The target is a MIP18 family-like domain-containing protein from Companilactobacillus, and the sequence shown may be a single domain of it.

Target sequence: MDKQIDVADQRAGDIMCALQSVVDPELGVDVVNLGMIYGVEIKDNVCEITMTLTHMWCPVSDYLKVAIDKAAISVEGIDRCNIKLVWEPKWTVDKMSRVARIAMNLE

The site centres on the strand running from Y38 to E41. Around it lie a helical patch with A12, G13 and M16, a stretch that includes V86, E88 and P89, and a largely polar region from D94 to R101. The binder is a 112-residue nanobody.

Starting design: EVQLVESGGGLVQAGGSLRLSCVASGINLQYHRMAWYRQPPGNERDWVATIFLTNINYADSVKGRFTVSRDNAKNTLYLQMNSLEPEDTATYYCWDYANQIWGQGTLVTVSS

Predicted complex (target, then binder):
Amino acid sequence: MDKQIDVADQRAGDIMCALQSVVDPELGVDVVNLGMIYGVEIKDNVCEITMTLTHMWCPVSDYLKVAIDKAAISVEGIDRCNIKLVWEPKWTVDKMSRVARIAMNLE
Amino acid sequence: EVQLVESGGGLVQAGGSLRLSCVASGINLQYHRMAWYRQPPGNERDWVATIFLTNINYADSVKGRFTVSRDNAKNTLYLQMNSLEPEDTATYYCWDYANQIWGQGTLVTVSS
């Protein structure tokens, strides 16, 4: 059997690390610890990031999309970033990391 | 094509243990937020647990009894269920938040 499933791409980890530098200016917590990132995949040199927002009327959504795009393409070998927004299930504070919840005084 | 395949369900006596598996294909599940849900007979699906990177959260009803883990090399998500009660009887599903898909489910029946 010559076919193998390619289950690892080092760039996906690098993108996740870069995303930890993208801070929601309203909440003061990075988008990864906020639980906004649902998945990262790479096909060819295109990063596909699936995410949600903390609420549908987030006033900083355009800022975040630009910052996430810049963070993703900063990783060597990534030419473009596609951001897909999903709304189900709805974001809740339970999606935040425990560290982020403690930092925001929610525990 | 993204697929999730659960296995490991079966009939078990109350107080017993089972380990469920969810094998993923078409994604690298290490970088996806994944969840276990369960659907008791005649009821809605209930959230059980979520894992993303090193962050794991459990529903209050299963804390201390269930453990989620992930084997990145096998692209497999696990649910270790201990101290099972009849109320844990349900079809268990894994869920990929990014692709908004369910697996086919695996039935767990806990008899008293």
């Amino acid at each position: 059997m010559d076919k193998q499933i390619d289950v690892a791409d080092q760039r996906a980890g690098d993108i996740m690390c870069a995303l930890q530098s993208v801070v929601d200016p309203e909440l003061g917590v990075d988008v990864v610890n906020l639980g906004m990132i649902y998945g990262v995949e790479i096909k060819d040199n295109v990063c596909e990031i699936t995410m949600t927002l903390t609420h549908m009327w987030c006033p900083v959504s355009d800022y975040l999309k630009v910052a996430i795009d810049k963070a993703a393409i900063s990783v060597e070998g990534i030419d473009r970033c596609n951001i897909k927004l999903v709304w189900e299930p709805k974001w809740t504070v339970d999606k935040m990391s425990r560290v982020a919840r403690i930092a925001m005084n929610l525990e | 094509e993204v697929q999730l395949v659960e296995s490991g369900g079966g009939l078990v006596q109350a107080g017993g243990s089972l380990r469920l598996s969810c094998v993923a294909s078409g994604i690298n599940l290490q970088y996806h937020r994944m969840a276990w849900y369960r659907q008791p007979p005649g009821n809605e699906r209930d959230w059980v647990a979520t894992i993303f990177l090193t962050n794991i959260n459990y529903a209050d009803s299963v804390k201390g009894r269930f453990t989620v883990s992930r084997d990145n090399a096998k692209n497999t998500l696990y649910l270790q269920m201990n101290s099972l009660e009849p109320e844990d009887t349900a079809t268990y599903y894994c869920w990929d938040y990014a692709n908004q898909i369910w697996g086919q489910g695996t039935l767990v029946t806990v008899s008293s």

Residues are numbered sequentially along each chain, without an antibody numbering scheme. All structures and binding effects here are computed, and none is measured. Each trial makes one swap in the running best, which at first is the starting design.

Problem: In the binder's CDR3, A98 rests against target Y38 and T50. Explain what A98L does to predicted binding.

Solution: It impairs predicted binding severely. The variant cannot be placed on the target with confidence, so its contacts are unknown. Probably the space beside Y38 and T50 fits a methyl group but not a leucine. A98 stays.

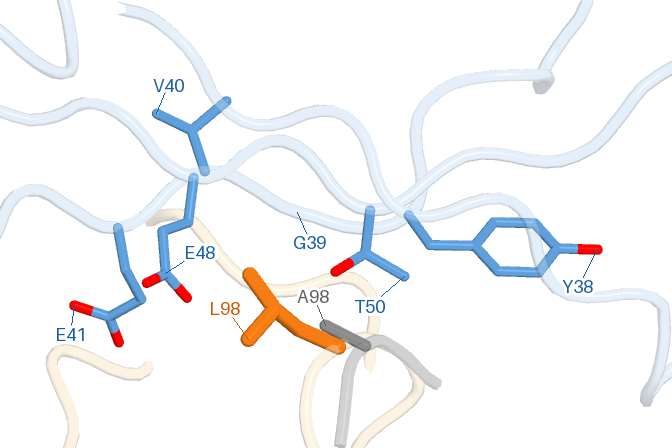
A98L near target Y38 and T50, with the old side chain gray, the new one orange and target residues blue, as in all close-ups. The close-ups each come from a single predicted structure, whose polar contacts are dashed; the text follows the consensus of the predictions, so the two can differ.

Problem: N55, in the binder's CDR2, lies against target S97. Would swapping the running best for the N55R variant improve our hit?

Solution: No, it is a large predicted setback, and no reliable binding arrangement emerges. Arginine is long and positive, and may be unwelcome near target K95, R98 and R101. N55 stays.

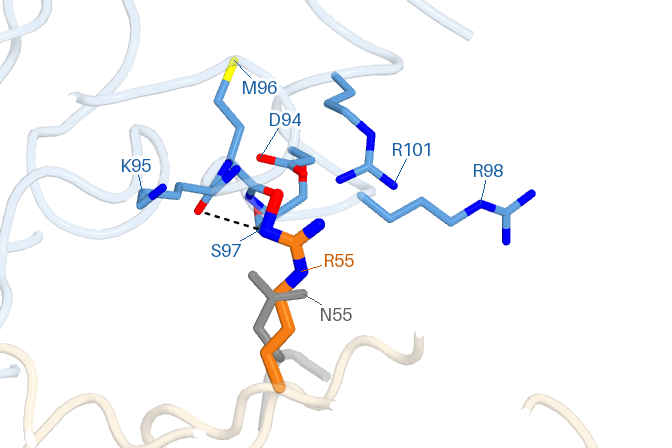
N55R beside target K95, S97, R98 and R101.

Problem: The binder's CDR2 residue F52 touches target M16 and I37. How does the F52I variant compare with the running best in predicted affinity?

Solution: It outperforms the reference in the prediction and becomes the running best. I52 keeps M16 but lets go of I37. Elsewhere, binder N57 gains a hydrogen bond to target R101, and binder N99 one to target E41. Binder N28 loses its backbone bond to E41, and binder Q100 its contact with target V86. The smaller hydrophobic side chain may let the loops settle more favorably.

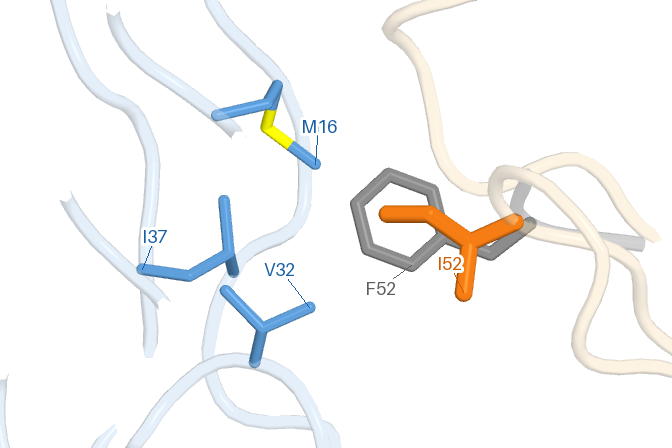
F52I with target M16, V32 and I37.

Problem: In the binder's CDR1, R33 pairs backbone to backbone with target Y38, leans on Y38 and K95, and hydrogen-bonds to the K95 backbone. Estimate whether R33V improves, impairs or maintains binding.

Solution: It likely impairs binding, by a wide predicted margin, and the modelled complex becomes uncertain. Valine is probably too short to cover Y38 and reach K95. The swap is dropped.

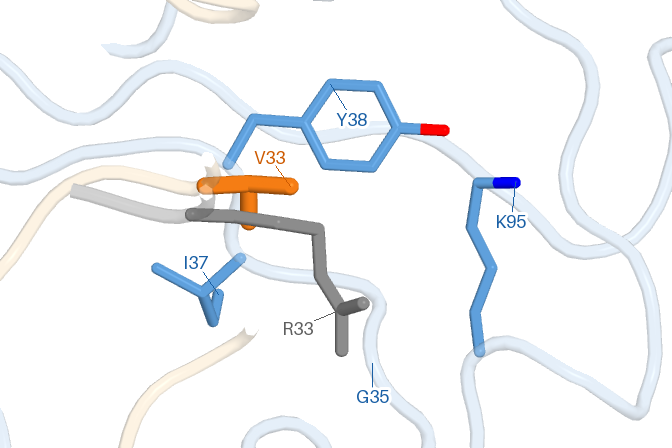
R33V with target Y38 and K95.

Problem: The binder's CDR1 residue G26 only grazes target V7. Tell me whether G26L affects how the binder binds.

Solution: It doesn't appear to, as predicted binding is about the same. L26 finds no lasting contact with the target, which suggests that the added bulk sits outside the interface. G26 stays.

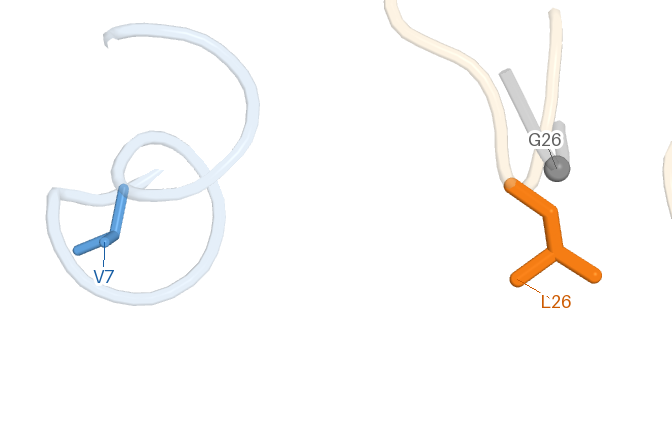
G26L near target V7.

Problem: Binder I52 sits against target M16. Explain what I52Y does to predicted binding.

Solution: It greatly impairs predicted binding. Y52 still meets M16 and adds a hydrogen bond to the target I37 backbone, while binder Q100 regains target V86. However, binder N57 loses its bond to target R101. That bond is also absent with phenylalanine at 52, so a ring may hold CDR2 in a poorer position, and tyrosine's hydroxyl may add strain. A new hydrogen bond does not guarantee a gain. I52 stays.

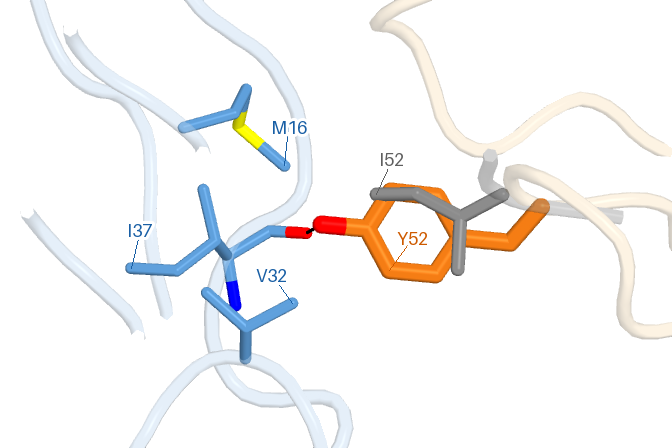
I52Y with target M16, V32 and I37.

Problem: N99, in the binder's CDR3, hydrogen-bonds to target E41. Would moving to the N99K variant improve our hit?

Solution: Yes, it is a predicted improvement, and K99 joins I52 in the running best. The lysine lies along E41 and forms a salt bridge with it. A positive charge probably complements this glutamate better than a neutral amide does.

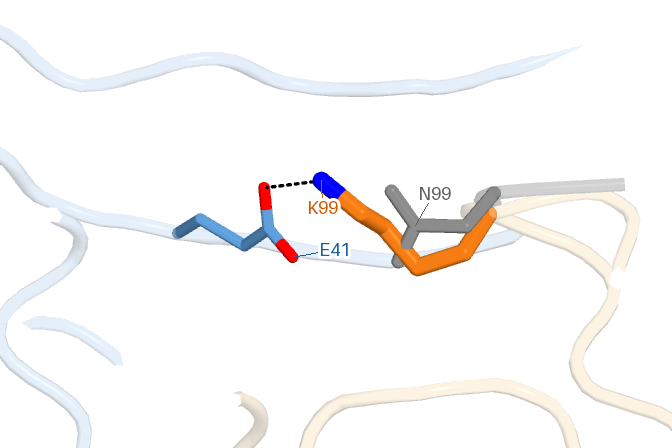
N99K with target E41.

Problem: The binder's CDR2 residue N57 hydrogen-bonds to target R101 and to the backbone of D94 and M96. How does the N57Y variant compare with the running best in predicted affinity?

Solution: It is predicted to fall far short. Y57 merely rests on target S97, and binder N55 loses its own contact there. The ring apparently cannot reproduce the bonds of a compact amide that both donates and accepts. N57 stays.

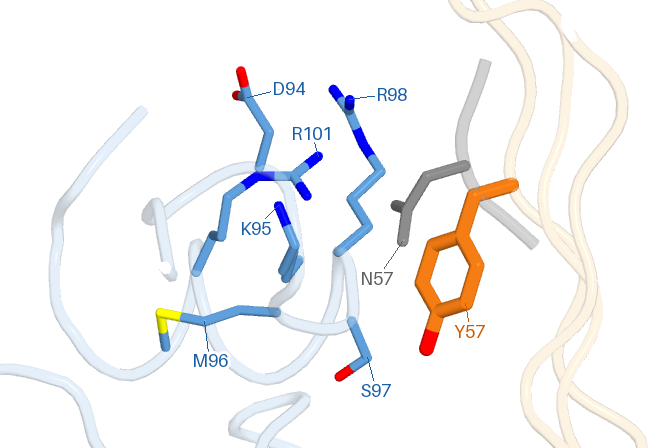
N57Y among target D94, M96, S97 and R101.

Problem: L53, also in the binder's CDR2, touches target M16. Estimate whether L53D improves, impairs or maintains binding.

Solution: It likely impairs predicted binding. D53 keeps no consistent contact with the target, presumably because a carboxylate prefers water to a greasy methionine. The swap is dropped.

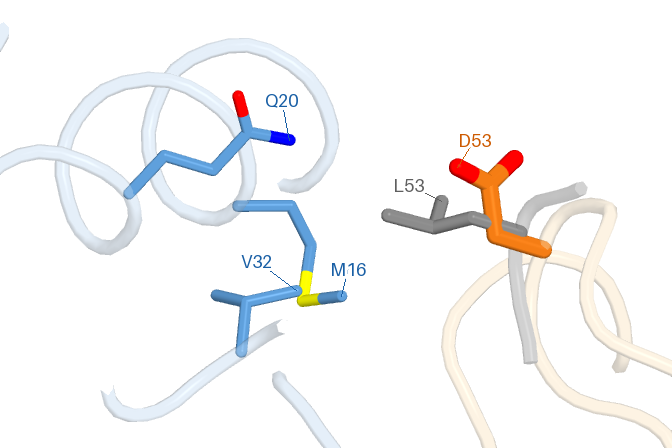
L53D near target M16, Q20 and V32.

Problem: Start again from binder L53 against target M16. Tell me whether L53T affects how the binder binds.

Solution: It doesn't appear to change predicted binding. T53 keeps the M16 contact, although binder I52 loses its own. Set beside the aspartate result, this suggests that a smaller side chain will do if it is uncharged and offers some nonpolar surface. L53 stays.

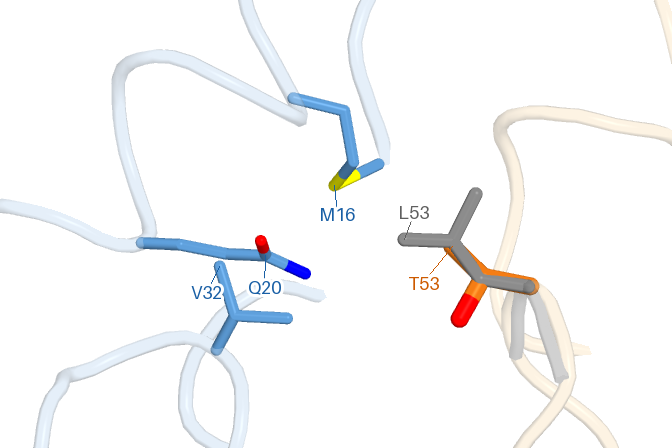
L53T near target M16, Q20 and V32.

Problem: In the binder's CDR1, Y31 covers target A12 and G13 and pairs backbone to backbone with V40. Explain what Y31F does to predicted binding.

Solution: It leaves predicted binding essentially unchanged. F31 makes the same contacts, so the hydroxyl seems dispensable. Y31 stays.

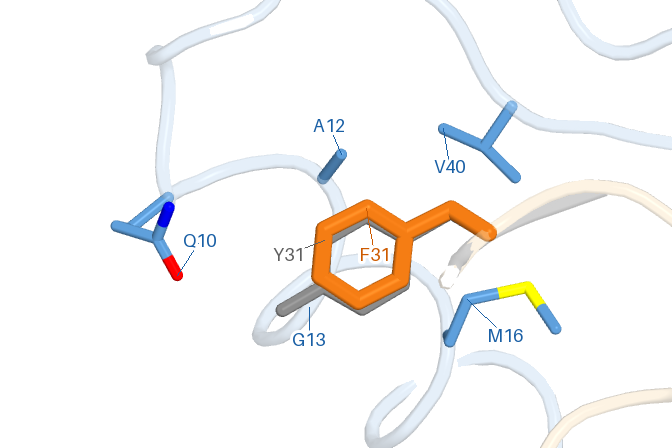
Y31F with target A12, G13, M16 and V40.

Problem: The binder's CDR1 residue H32 lies over target G39 and E41 and hydrogen-bonds to E41. Would the H32M variant improve our hit?

Solution: No, it is a predicted setback. M32 touches both residues but gives up the hydrogen bond, which methionine's side chain cannot donate. That loss is the likely cost, and H32 stays.

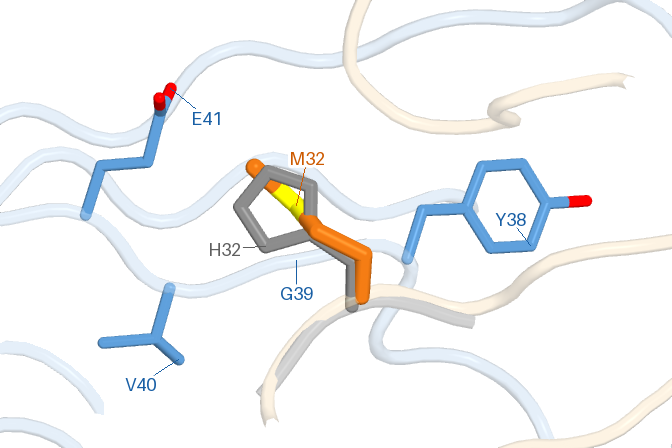
H32M with target G39 and E41.

Problem: Return to binder N57, with its bonds to target D94, M96 and R101. How does the N57L variant compare with the running best in predicted affinity?

Solution: It falls short in the prediction. L57 only brushes target D94, K95, M96 and R98. Leucine is close to asparagine in size, so the missing polar group is the likely cause. Tyrosine, which also lacks the amide, may fare worse still because of its bulk. N57 stays.

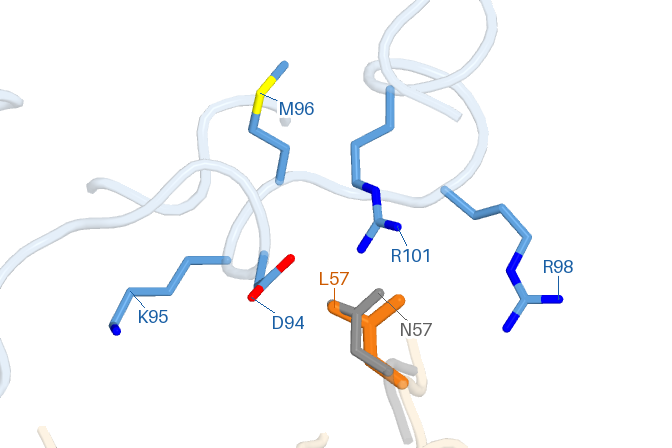
N57L among target D94, K95, M96, R98 and R101.

Problem: Binder H32 again touches target G39 and E41 and bonds to the latter. Estimate whether H32Y improves, impairs or maintains binding.

Solution: It likely impairs binding, and the predicted loss is large. Y32 still touches G39 and hydrogen-bonds to E41, but no longer lies against E41. The contacts alone do not explain so steep a drop. Taken with methionine, it suggests that both histidine's compact shape and its hydrogen bond matter. H32 stays.

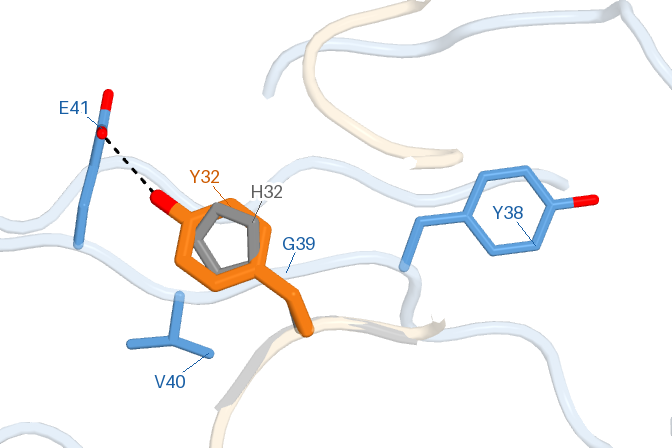
H32Y with target G39 and E41.

Problem: Y97, in the binder's CDR3, nestles against target Y38 and P89. Tell me whether Y97A affects how the binder binds.

Solution: It seems to: predicted binding weakens. A97 retains Y38 but cannot reach P89. Binder H32 also loses target G39, and binder A98 loses Y38. The ring probably both fills space and steadies nearby binder residues. Y97 stays.

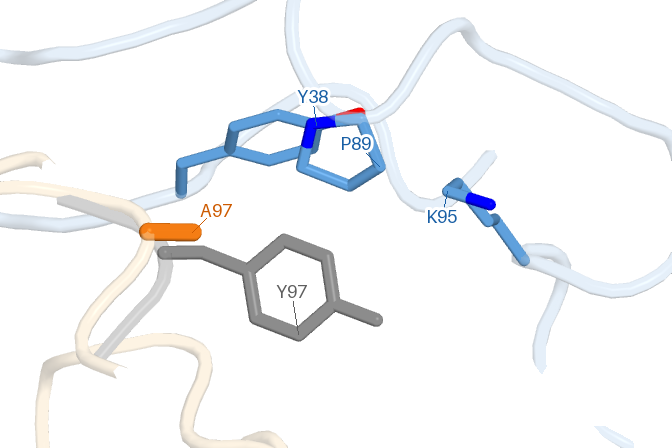
Y97A with target Y38, P89 and K95.

Problem: Binder K99 lies along target E41 and forms a salt bridge with it. Explain what K99R does to predicted binding.

Solution: It leaves predicted binding about the same. R99 preserves the salt bridge, though it no longer lies along E41 and binder A98 slips off target Y38. The charge seems to matter more than which residue carries it. K99 stays.

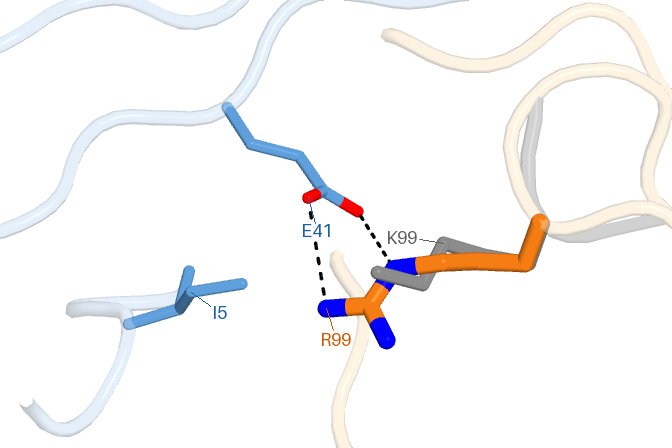
K99R with target I5 and E41.

Problem: Binder Y31 still covers target A12 and G13, its backbone paired with V40. Would the Y31K variant improve our hit?

Solution: No, it is a major predicted setback, with no trustworthy placement on the target. Since phenylalanine serves as well as tyrosine, this patch probably wants a flat, largely nonpolar ring, which a flexible, charged lysine cannot supply. Y31 stays.

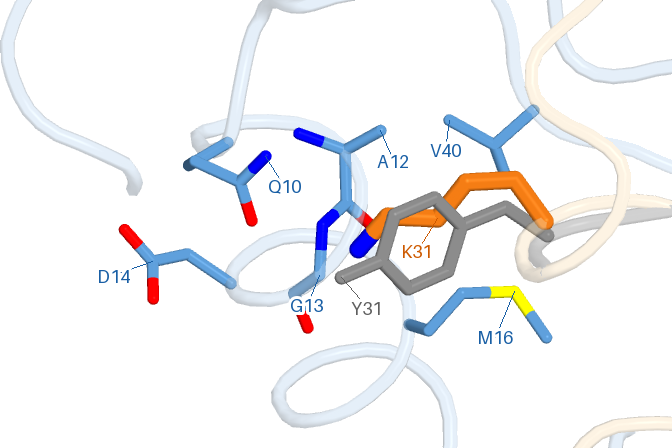
Y31K laid onto the earlier design's pose, with target A12, G13, M16 and V40.

Problem: Binder R33 leans on target Y38 and K95 and hydrogen-bonds to the backbone of each. How does the R33F variant compare with the running best in predicted affinity?

Solution: It outperforms the reference in the prediction and becomes the running best. F33 gives up the bond to K95 but keeps the backbone pairing with Y38, still touches both side chains, and reaches target G35. Binder framework residue W47 now meets target D94. The ring likely supplies the reach that valine lacks, without putting a positive charge next to K95.

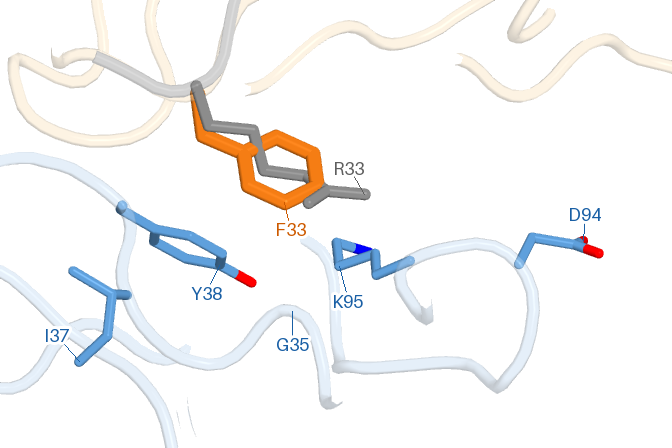
R33F with target G35, Y38, D94 and K95.

The best design overall carries F52I/N99K/R33F. It is predicted to bind far better than the starting design, and its interface is modelled with confidence.

Final design: EVQLVESGGGLVQAGGSLRLSCVASGINLQYHFMAWYRQPPGNERDWVATIILTNINYADSVKGRFTVSRDNAKNTLYLQMNSLEPEDTATYYCWDYAKQIWGQGTLVTVSS

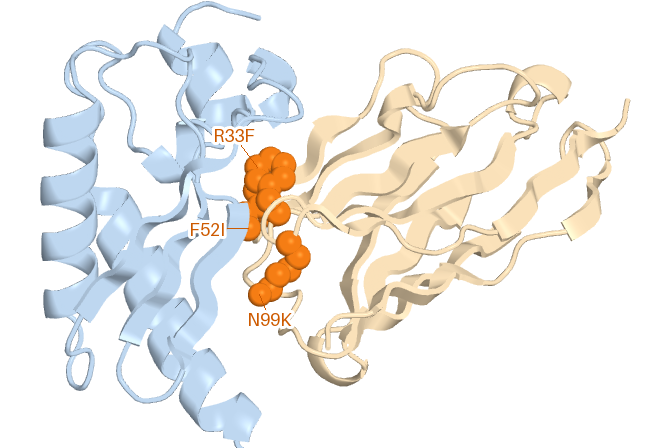
The whole final complex, with the target pale blue, the binder pale orange and side chains that differ from the start as orange spheres.

The predictions favor a binder whose CDR1 backbone, at positions 31 and 33, pairs with target V40 and Y38, with rings to cover the surrounding surface. That means tyrosine or phenylalanine at binder 31 over target A12 and G13, phenylalanine at 33 against Y38 and K95, and tyrosine at 97 against Y38 and P89. Target M16 is best met by isoleucine at binder 52 and an uncharged residue, leucine or threonine, at 53.

The favored polar partners are specific. Target E41 takes a hydrogen bond from histidine at binder 32 and a salt bridge from lysine or arginine at 99. Asparagine at binder 57 ties together target D94, M96 and R101.

On the binder, the predictions argue against extra bulk at 98, tyrosine at 32 or 52, and short side chains at 33 or 97. They also disfavor lysine at 31, aspartate at 53, arginine at 55, and trading the hydrogen-bonding side chain at 32 or 57 for a hydrophobic one.